# Reshaping a helical minibinder against a DNA methyltransferase

The target is a DNA methyltransferase from Alphaproteobacteria, possibly a single domain of it, and the starting design is a 71-residue minibinder. Every structure and binding effect described here is computed, not measured.

Target sequence: MGPFDLIYADPPWKFASNSAAKPGRNPRRHYACMSDAEICALPVRDWAAKDALLLMWTTAPMLARSMAVPPAWGFKYVSQVVWIKDRIGTGYWARNRHELLLICKRGRLPLPKPCPFPDSVISGQQREHSRKPDEIVRRIEAAWPCQRKLELFARTTRRGWESWGNEVDKFSAAGASE

Starting binder: MIEEALEELDQEHQKYALKVAKLMLELAEKVSEGGEGAKAAKKKLNEVSKVNAKVTKEFMKKEDELYEELQ

Co-folded model of the target and the binder:
């Protein structure tokens, strides 16, 4: 297991419930949320190579709290990309929530050529629910084609990536005989 | 000394990056809401992104210089 050169993470942040605003909404479609302390305590530092990249999603309400995670994992936050959801097909004038992909590094990492996120802003169609755009993954794969990649908190597997998360068995099964 | 300088640089960089991230989220929210301020917010967001790219390069250059001094 590891070391990984690139870690791509979408942590399952705990939010204050919107029960008062939308009582009775069924949250069972989401995997289990984790507290900030539980996320920070993951041994990601041990999984990462000496020179590594962390790409981590966060949202406006979670930004301040999420800043504790990169240093806990041995990374420093250096930049970000904003995903601005585009006017495509459905929900054109609906208010889409924007997300940030935090760019964090550990050690000395040579920058890819060409830069995968040249303007720090990505527009794209929102897929159903909270699914992140496949364009981000394609840009990562193009920029770092040979690097060992981990998708952290993965809901599905991806070719060319290792995966860890509640909804995938591969990485979490490392102690399955326990 | 050099290790202390690297730590101070990292702290300064992280503080700057967080400030930028908060501003970008505020601007992105205004773009998402639409209406009268959306175009101005989008223009400002692009400006912030360009400044951030320049400042990030400056921090990384300083970091490389400090690492070279460790050799």
């Amino acid at each position: 297991m590891g070391p990984f050169d690139l870690i791509y993470a979408d942590p399952p942040w705990k939010f204050a419930s919107n029960s008062a605003a939308k009582p009775g909404r069924n949250p069972r479609r989401h995997y289990a949320c984790m507290s900030d302390a539980e996320i920070c305590a993951l041994p990601v530092r041990d999984w990462a190579a000496k020179d590594a990249l962390l790409l981590m999603w966060t949202t406006a309400p979670m930004l301040a709290r999420s800043m504790a995670v990169p240093p806990a994992w041995g990374f420093k936050y250096v930049s970000q990309v904003v995903w601005i959801k585009d006017r495509i097909g459905t929900g054109y004038w609906a208010r889409n929530r924007h997300e940030l992909l935090l760019i964090c590094k550990r050690g000395r990492l040579p920058l890819p050529k060409p830069c995968p996120f040249p303007d720090s802003v990505i527009s794209g169609q929102q897929r159903e629910h909270s699914r992140k755009p496949d364009e981000i993954v394609r840009r990562i794969e193009a920029a770092w084609p040979c690097q060992r990649k981990l998708e952290l908190f993965a809901r599905t597997t991806r070719r060319g990536w290792e995966s860890w998360g509640n909804e995938v068995d591969k990485f979490s099964a490392a102690g399955a005989s326990e | 000394m050099i290790e202390e300088a690297l730590e101070e640089l990292d702290q300064e960089h992280q503080k700057y990056a967080l400030k930028v991230a908060k501003l970008m989220l505020e601007l992105a929210e205004k773009v998402s809401e639409g209406g009268e301020g959306a175009k101005a917010a989008k223009k400002k967001l692009n400006e912030v992104s360009k400044v951030n790219a320049k400042v990030t390069k400056e921090f990384m250059k300083k970091e490389d210089e400090l690492y070279e001094e460790l050799q």

The binder lays two helices against the target. On the first, L18 and L25 meet a hydrophobic patch around target L63, while H13 and A17 hydrogen-bond to the strand carrying target Y77 and V78. On the second, L45 rests against target I84 and V121. The binder's acidic D10, E63 and D64 form salt bridges with a basic group of target residues: K76, K105 and R108.

Each mutant is made from the best binder so far, the incumbent, and compared with it.

## 1. H13->F/S32->M

Predicted affinity decreases sharply with H13->F/S32->M. Binder H13 hydrogen-bonds to the backbone of target V78, which a phenylalanine side chain cannot do, whereas binder S32 only grazes the target. The lost bond is a plausible cause, but the mutant has no reliable pose to confirm it.

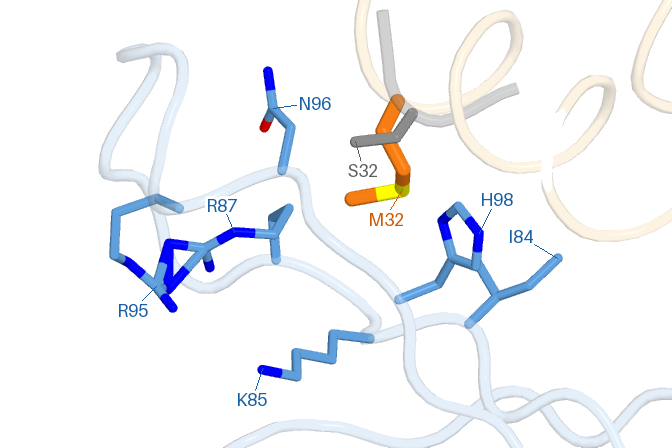
S32->M near target N96 and H98, with the old side chain gray, the new one orange and target residues blue. These views use one predicted model apiece and draw its polar contacts as dashes; the description keeps to bonds found in a majority of the models.

## 2. Q14->R/K22->E

Q14->R/K22->E comes out behind in the prediction. The original residues only brush target Y77 and L63, respectively, and the mutant's placement is uncertain, so the contacts do not explain the decline.

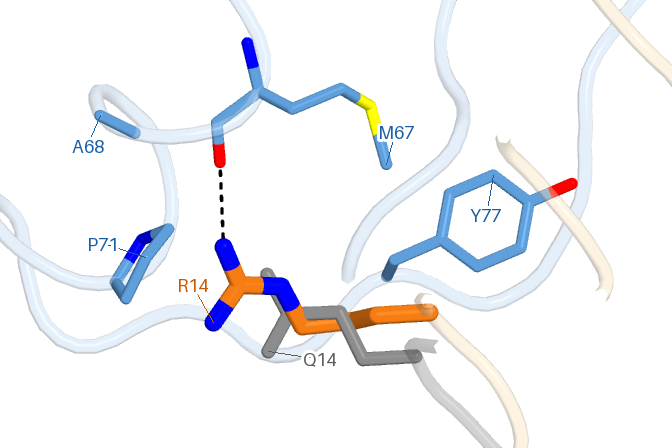
Q14->R beside target M67, P71 and Y77.

## 3. A28->K/E33->A/L45->R

The calculation strongly disfavors A28->K/E33->A/L45->R. Binder A28 sits against target H98 and binder L45 against target I84 and V121, while E33 has no steady partner. No dependable pose emerges, but bringing charge onto a hydrophobic surface is probably costly.

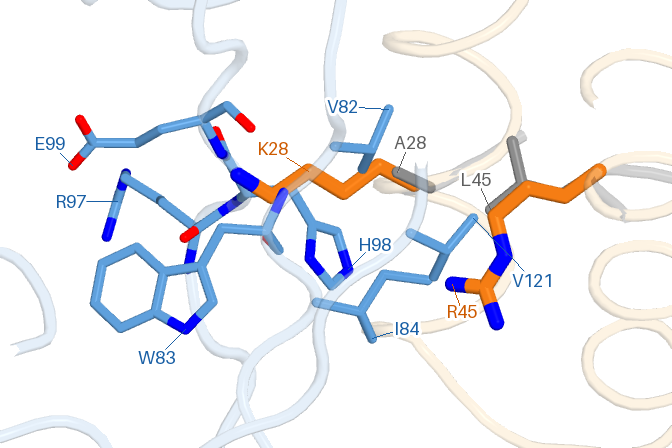
A28->K and L45->R overlaid on the incumbent's pose, near target I84, H98 and V121.

## 4. A17->Y/S32->T

With A17->Y/S32->T, predicted binding is weaker. The small binder A17 lies close against target Y77, so tyrosine may crowd that spot. The model cannot place this mutant securely, and a role for the threonine remains possible.

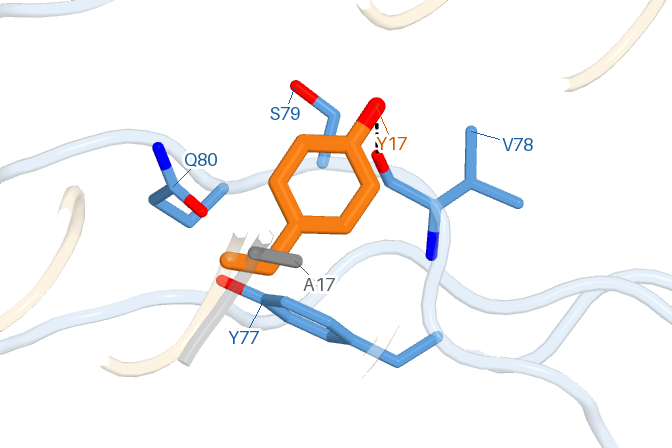
A17->Y alongside target Y77 through Q80.

## 5. D10->N/A28->M/E29->Q

By the model, D10->N/A28->M/E29->Q is far less likely to bind. Asparagine lacks the charge that pairs binder D10 with target K76, and the other replacements alter the surface facing target H98. Without a trustworthy pose, either change could be responsible.

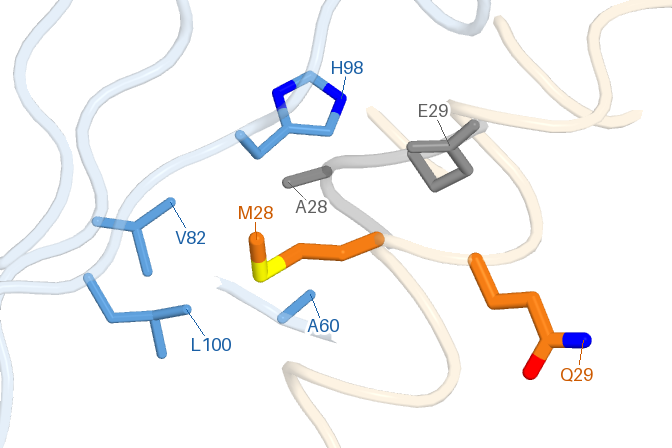
A28->M and E29->Q near target A60, V82, H98 and L100.

## 6. A17->W/L25->F/E63->W

A17->W/L25->F/E63->W falls far behind in the prediction. Bulky rings replace the alanine against target Y77, the leucine among target A60, L63 and L100, and the glutamate paired with target K76 and K105. Crowding and lost charge pairing are reasonable guesses, though the new geometry is unresolved.

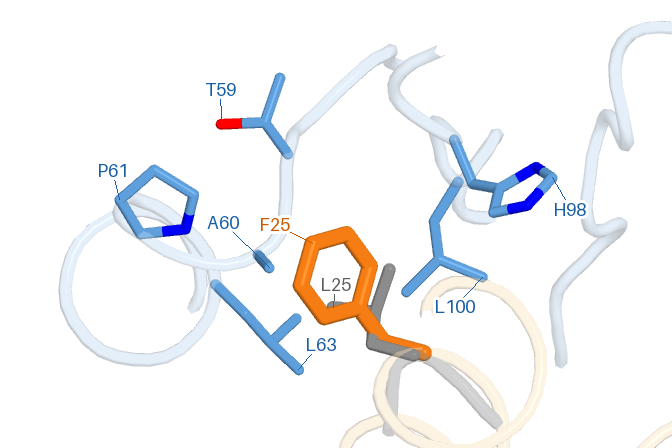
L25->F superimposed on the incumbent's pose, among target A60, L63 and L100.

## 7. L18->S/V31->K

Predicted binding is much weaker for L18->S/V31->K. Binder L18 touches target L63 and M67, and binder V31 touches target I84. Polar side chains presumably suit these greasy partners poorly, and the model finds no convincing arrangement.

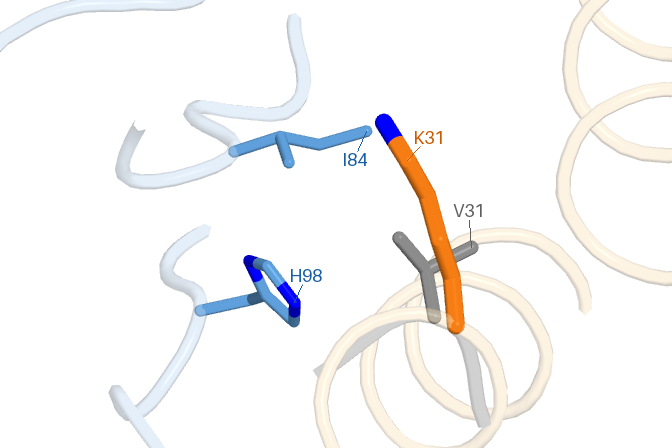
V31->K mapped onto the incumbent's pose, beside target I84 and H98.

## 8. A21->L/K42->R

Predicted affinity increases with A21->L/K42->R, which becomes the incumbent. Where alanine meets just target Q80, binder L21 also reaches target L63 and L100. Binder R42 hydrogen-bonds to target S123, whereas the lysine has no stable contact.

Elsewhere, binder L18 picks up target Y77 and binder S32 picks up target R97, while binder S49 loses its bond to the backbone of target D119. Fuller hydrophobic packing and the arginine's bond may both help, but their effects cannot be separated here.

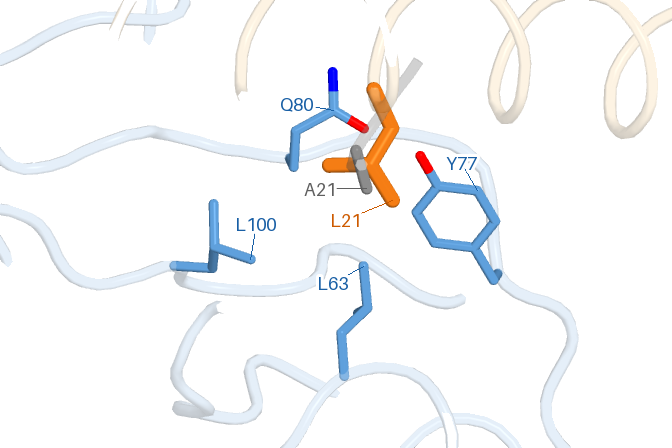
A21->L among target L63, Y77, Q80 and L100.

## 9. D10->K/T56->H

D10->K/T56->H is heavily disfavored by the calculation. Lysine puts a like charge where binder D10 pairs with target K76, and histidine adds bulk where binder T56 skims target V78 and S79. Repulsion is a likely contributor, although the pose is too uncertain to show it.

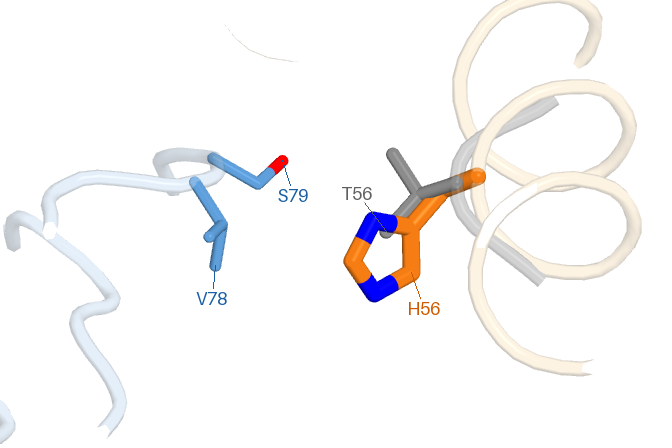
T56->H laid over the incumbent's pose, next to target V78 and S79.

## 10. L21->N/L25->V/L45->W

For L21->N/L25->V/L45->W, predicted affinity decreases steeply. Asparagine makes the contact with target L63 and L100 polar, valine shortens a side chain touching target L100, and tryptophan enlarges the one against target V121. Any of these might disturb packing, and no clear pose distinguishes them.

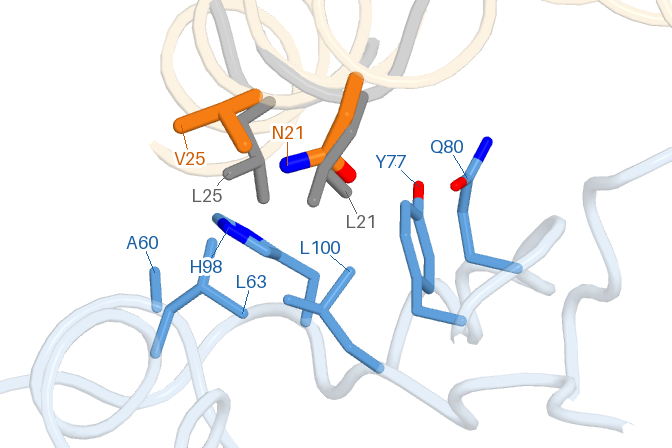
L21->N and L25->V drawn on the incumbent's pose, near target L63, Q80 and L100.

## 11. E33->Y/R42->I

The model rates E33->Y/R42->I less likely to bind. Binder Y33 gains contact with target Y92, but isoleucine gives up the hydrogen bond to target S123 and finds no other partner. The new aromatic contact may not make up for losing the arginine.

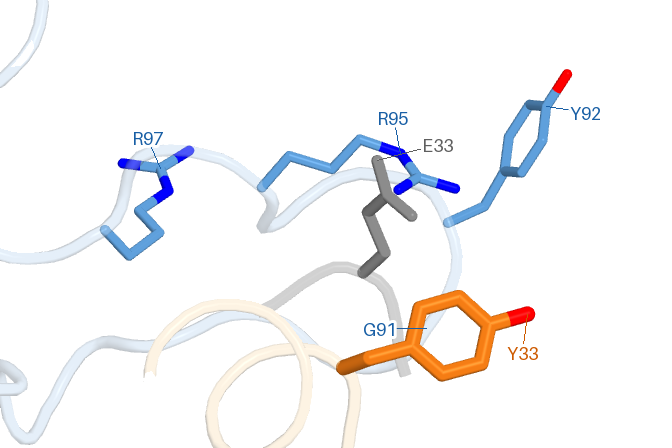
E33->Y near target Y92, R95 and R97.

## 12. V20->H/E29->L/S49->L

V20->H/E29->L/S49->L makes predicted binding far weaker. Binder V20 and E29 hardly reach the target, but S49 sits against target S120 and hydrogen-bonds to its backbone. Leucine lacks the hydroxyl and may be too large there, though the mutant cannot be positioned reliably.

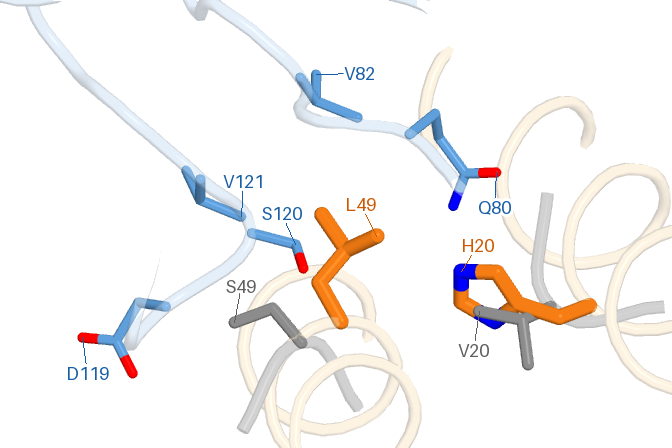
S49->L and V20->H with target Q80, V82, D119 and S120.

## 13. A28->V/E29->S

Predicted affinity is essentially unchanged by A28->V/E29->S, so the incumbent stays. Binder V28 keeps contact with target H98 and adds target V82, while serine drops the glutamate's faint contacts. The effects may be small or may cancel.

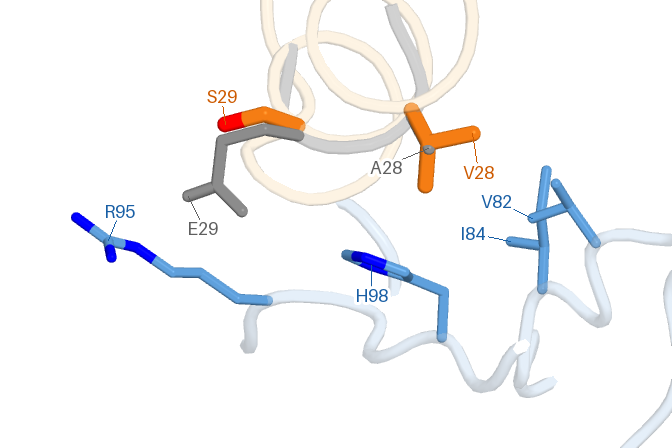
A28->V and E29->S near target V82, R95 and H98.

## 14. L25->V/A28->Y/S49->G

L25->V/A28->Y/S49->G comes out far ahead in the prediction and takes over as incumbent. In place of alanine's contact with target H98, binder Y28 lies against target V82, I84 and E99 and hydrogen-bonds to E99. Tyrosine appears well matched to this mixed surface, offering a ring for the hydrophobic part and a hydroxyl for the polar part.

Binder G49 forms a backbone-to-backbone hydrogen bond with target S120, perhaps because glycine allows a closer approach. Binder V25 still touches target L100. Binder L21 trades that same target residue for M67 and Y77, binder R42 gains target I84, and binder S32 loses target R97.

No single replacement can take the credit. L25->V also appears in mutant 10, a reminder that a disfavored combination does not condemn each of its parts.

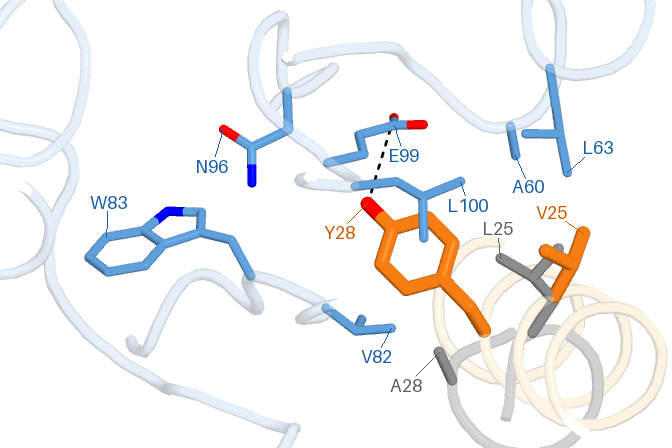
A28->Y and L25->V among target A60, V82, E99 and L100.

## 15. S32->V/K57->A

The calculation favors S32->V/K57->A, and both replacements carry forward. Binder V32 lightly touches target R95, where serine has no steady contact, and binder A57 rests on target L111 as the lysine does. These modest differences do not clearly explain the gain.

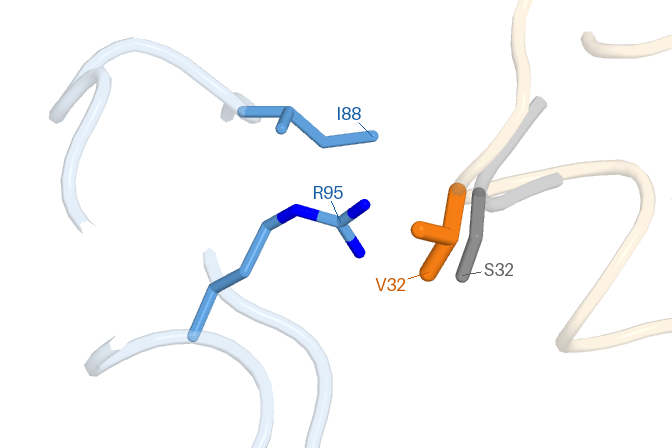
S32->V near target I88 and R95.

## 16. L21->M/M24->Y/E63->D

L21->M/M24->Y/E63->D is much less likely to bind, by the model. Binder M21 retains target L63 and M67 but loses Y77 and Q80, and the shorter binder D63 no longer forms a salt bridge with target K105. Binder Y24 touches target Q80 and V82 and hydrogen-bonds to S120.

Binder E29, K50 and A53 also lose their respective contacts with target A60, D119 and P118, suggesting a wider shift in how the helices sit.

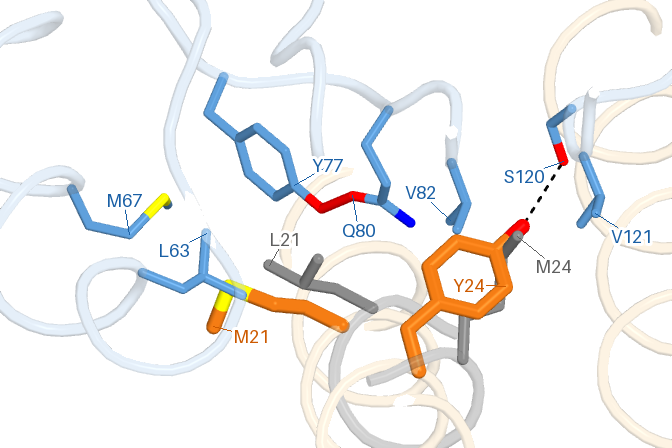
L21->M and M24->Y among target L63, M67, Y77, Q80, V82 and S120.

## The final design and what the target wants

The best design is mutant 15, with far stronger predicted binding than the start and a confidently modelled interface. It carries A21->L/L25->V/A28->Y/S32->V/K42->R/S49->G/K57->A.

Final binder: MIEEALEELDQEHQKYALKVLKLMVELYEKVVEGGEGAKAARKKLNEVGKVNAKVTAEFMKKEDELYEELQ

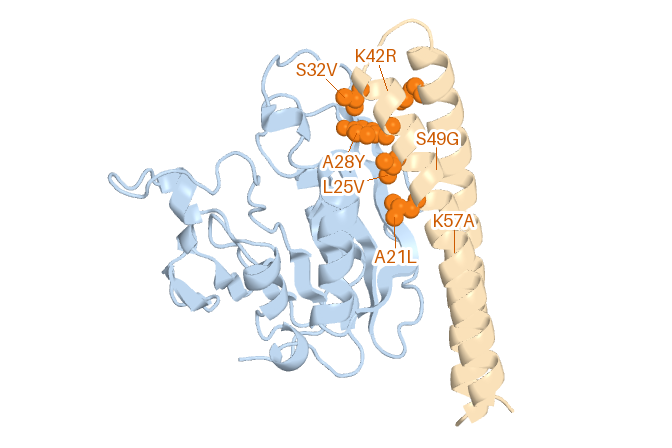
The whole final complex, with the target pale blue, the binder pale orange and side chains that differ from the start as orange spheres.

Because replacements always come in groups, the preferences of individual positions are inferences. On the first helix, the predictions favor a largely hydrophobic face: leucine at binder position 21 among target L63, M67 and Y77, an aliphatic residue at 25 against target L100, and tyrosine at 28 reaching target V82, I84 and E99.

On the second helix, they favor arginine at 42 for target S123, leucine at 45 for target I84 and V121, and glycine at 49 beside target S120. Acidic binder residues complete the interface, with D10 facing target K76, E63 facing target K105, and D64 and E68 facing target R108.

The predictions disfavor combinations that break the salt bridges at binder positions 10 or 63, remove the hydrogen bonds at 13 or 42, put bulky side chains at 17 or 49, or make 18, 21, 31 or 45 polar.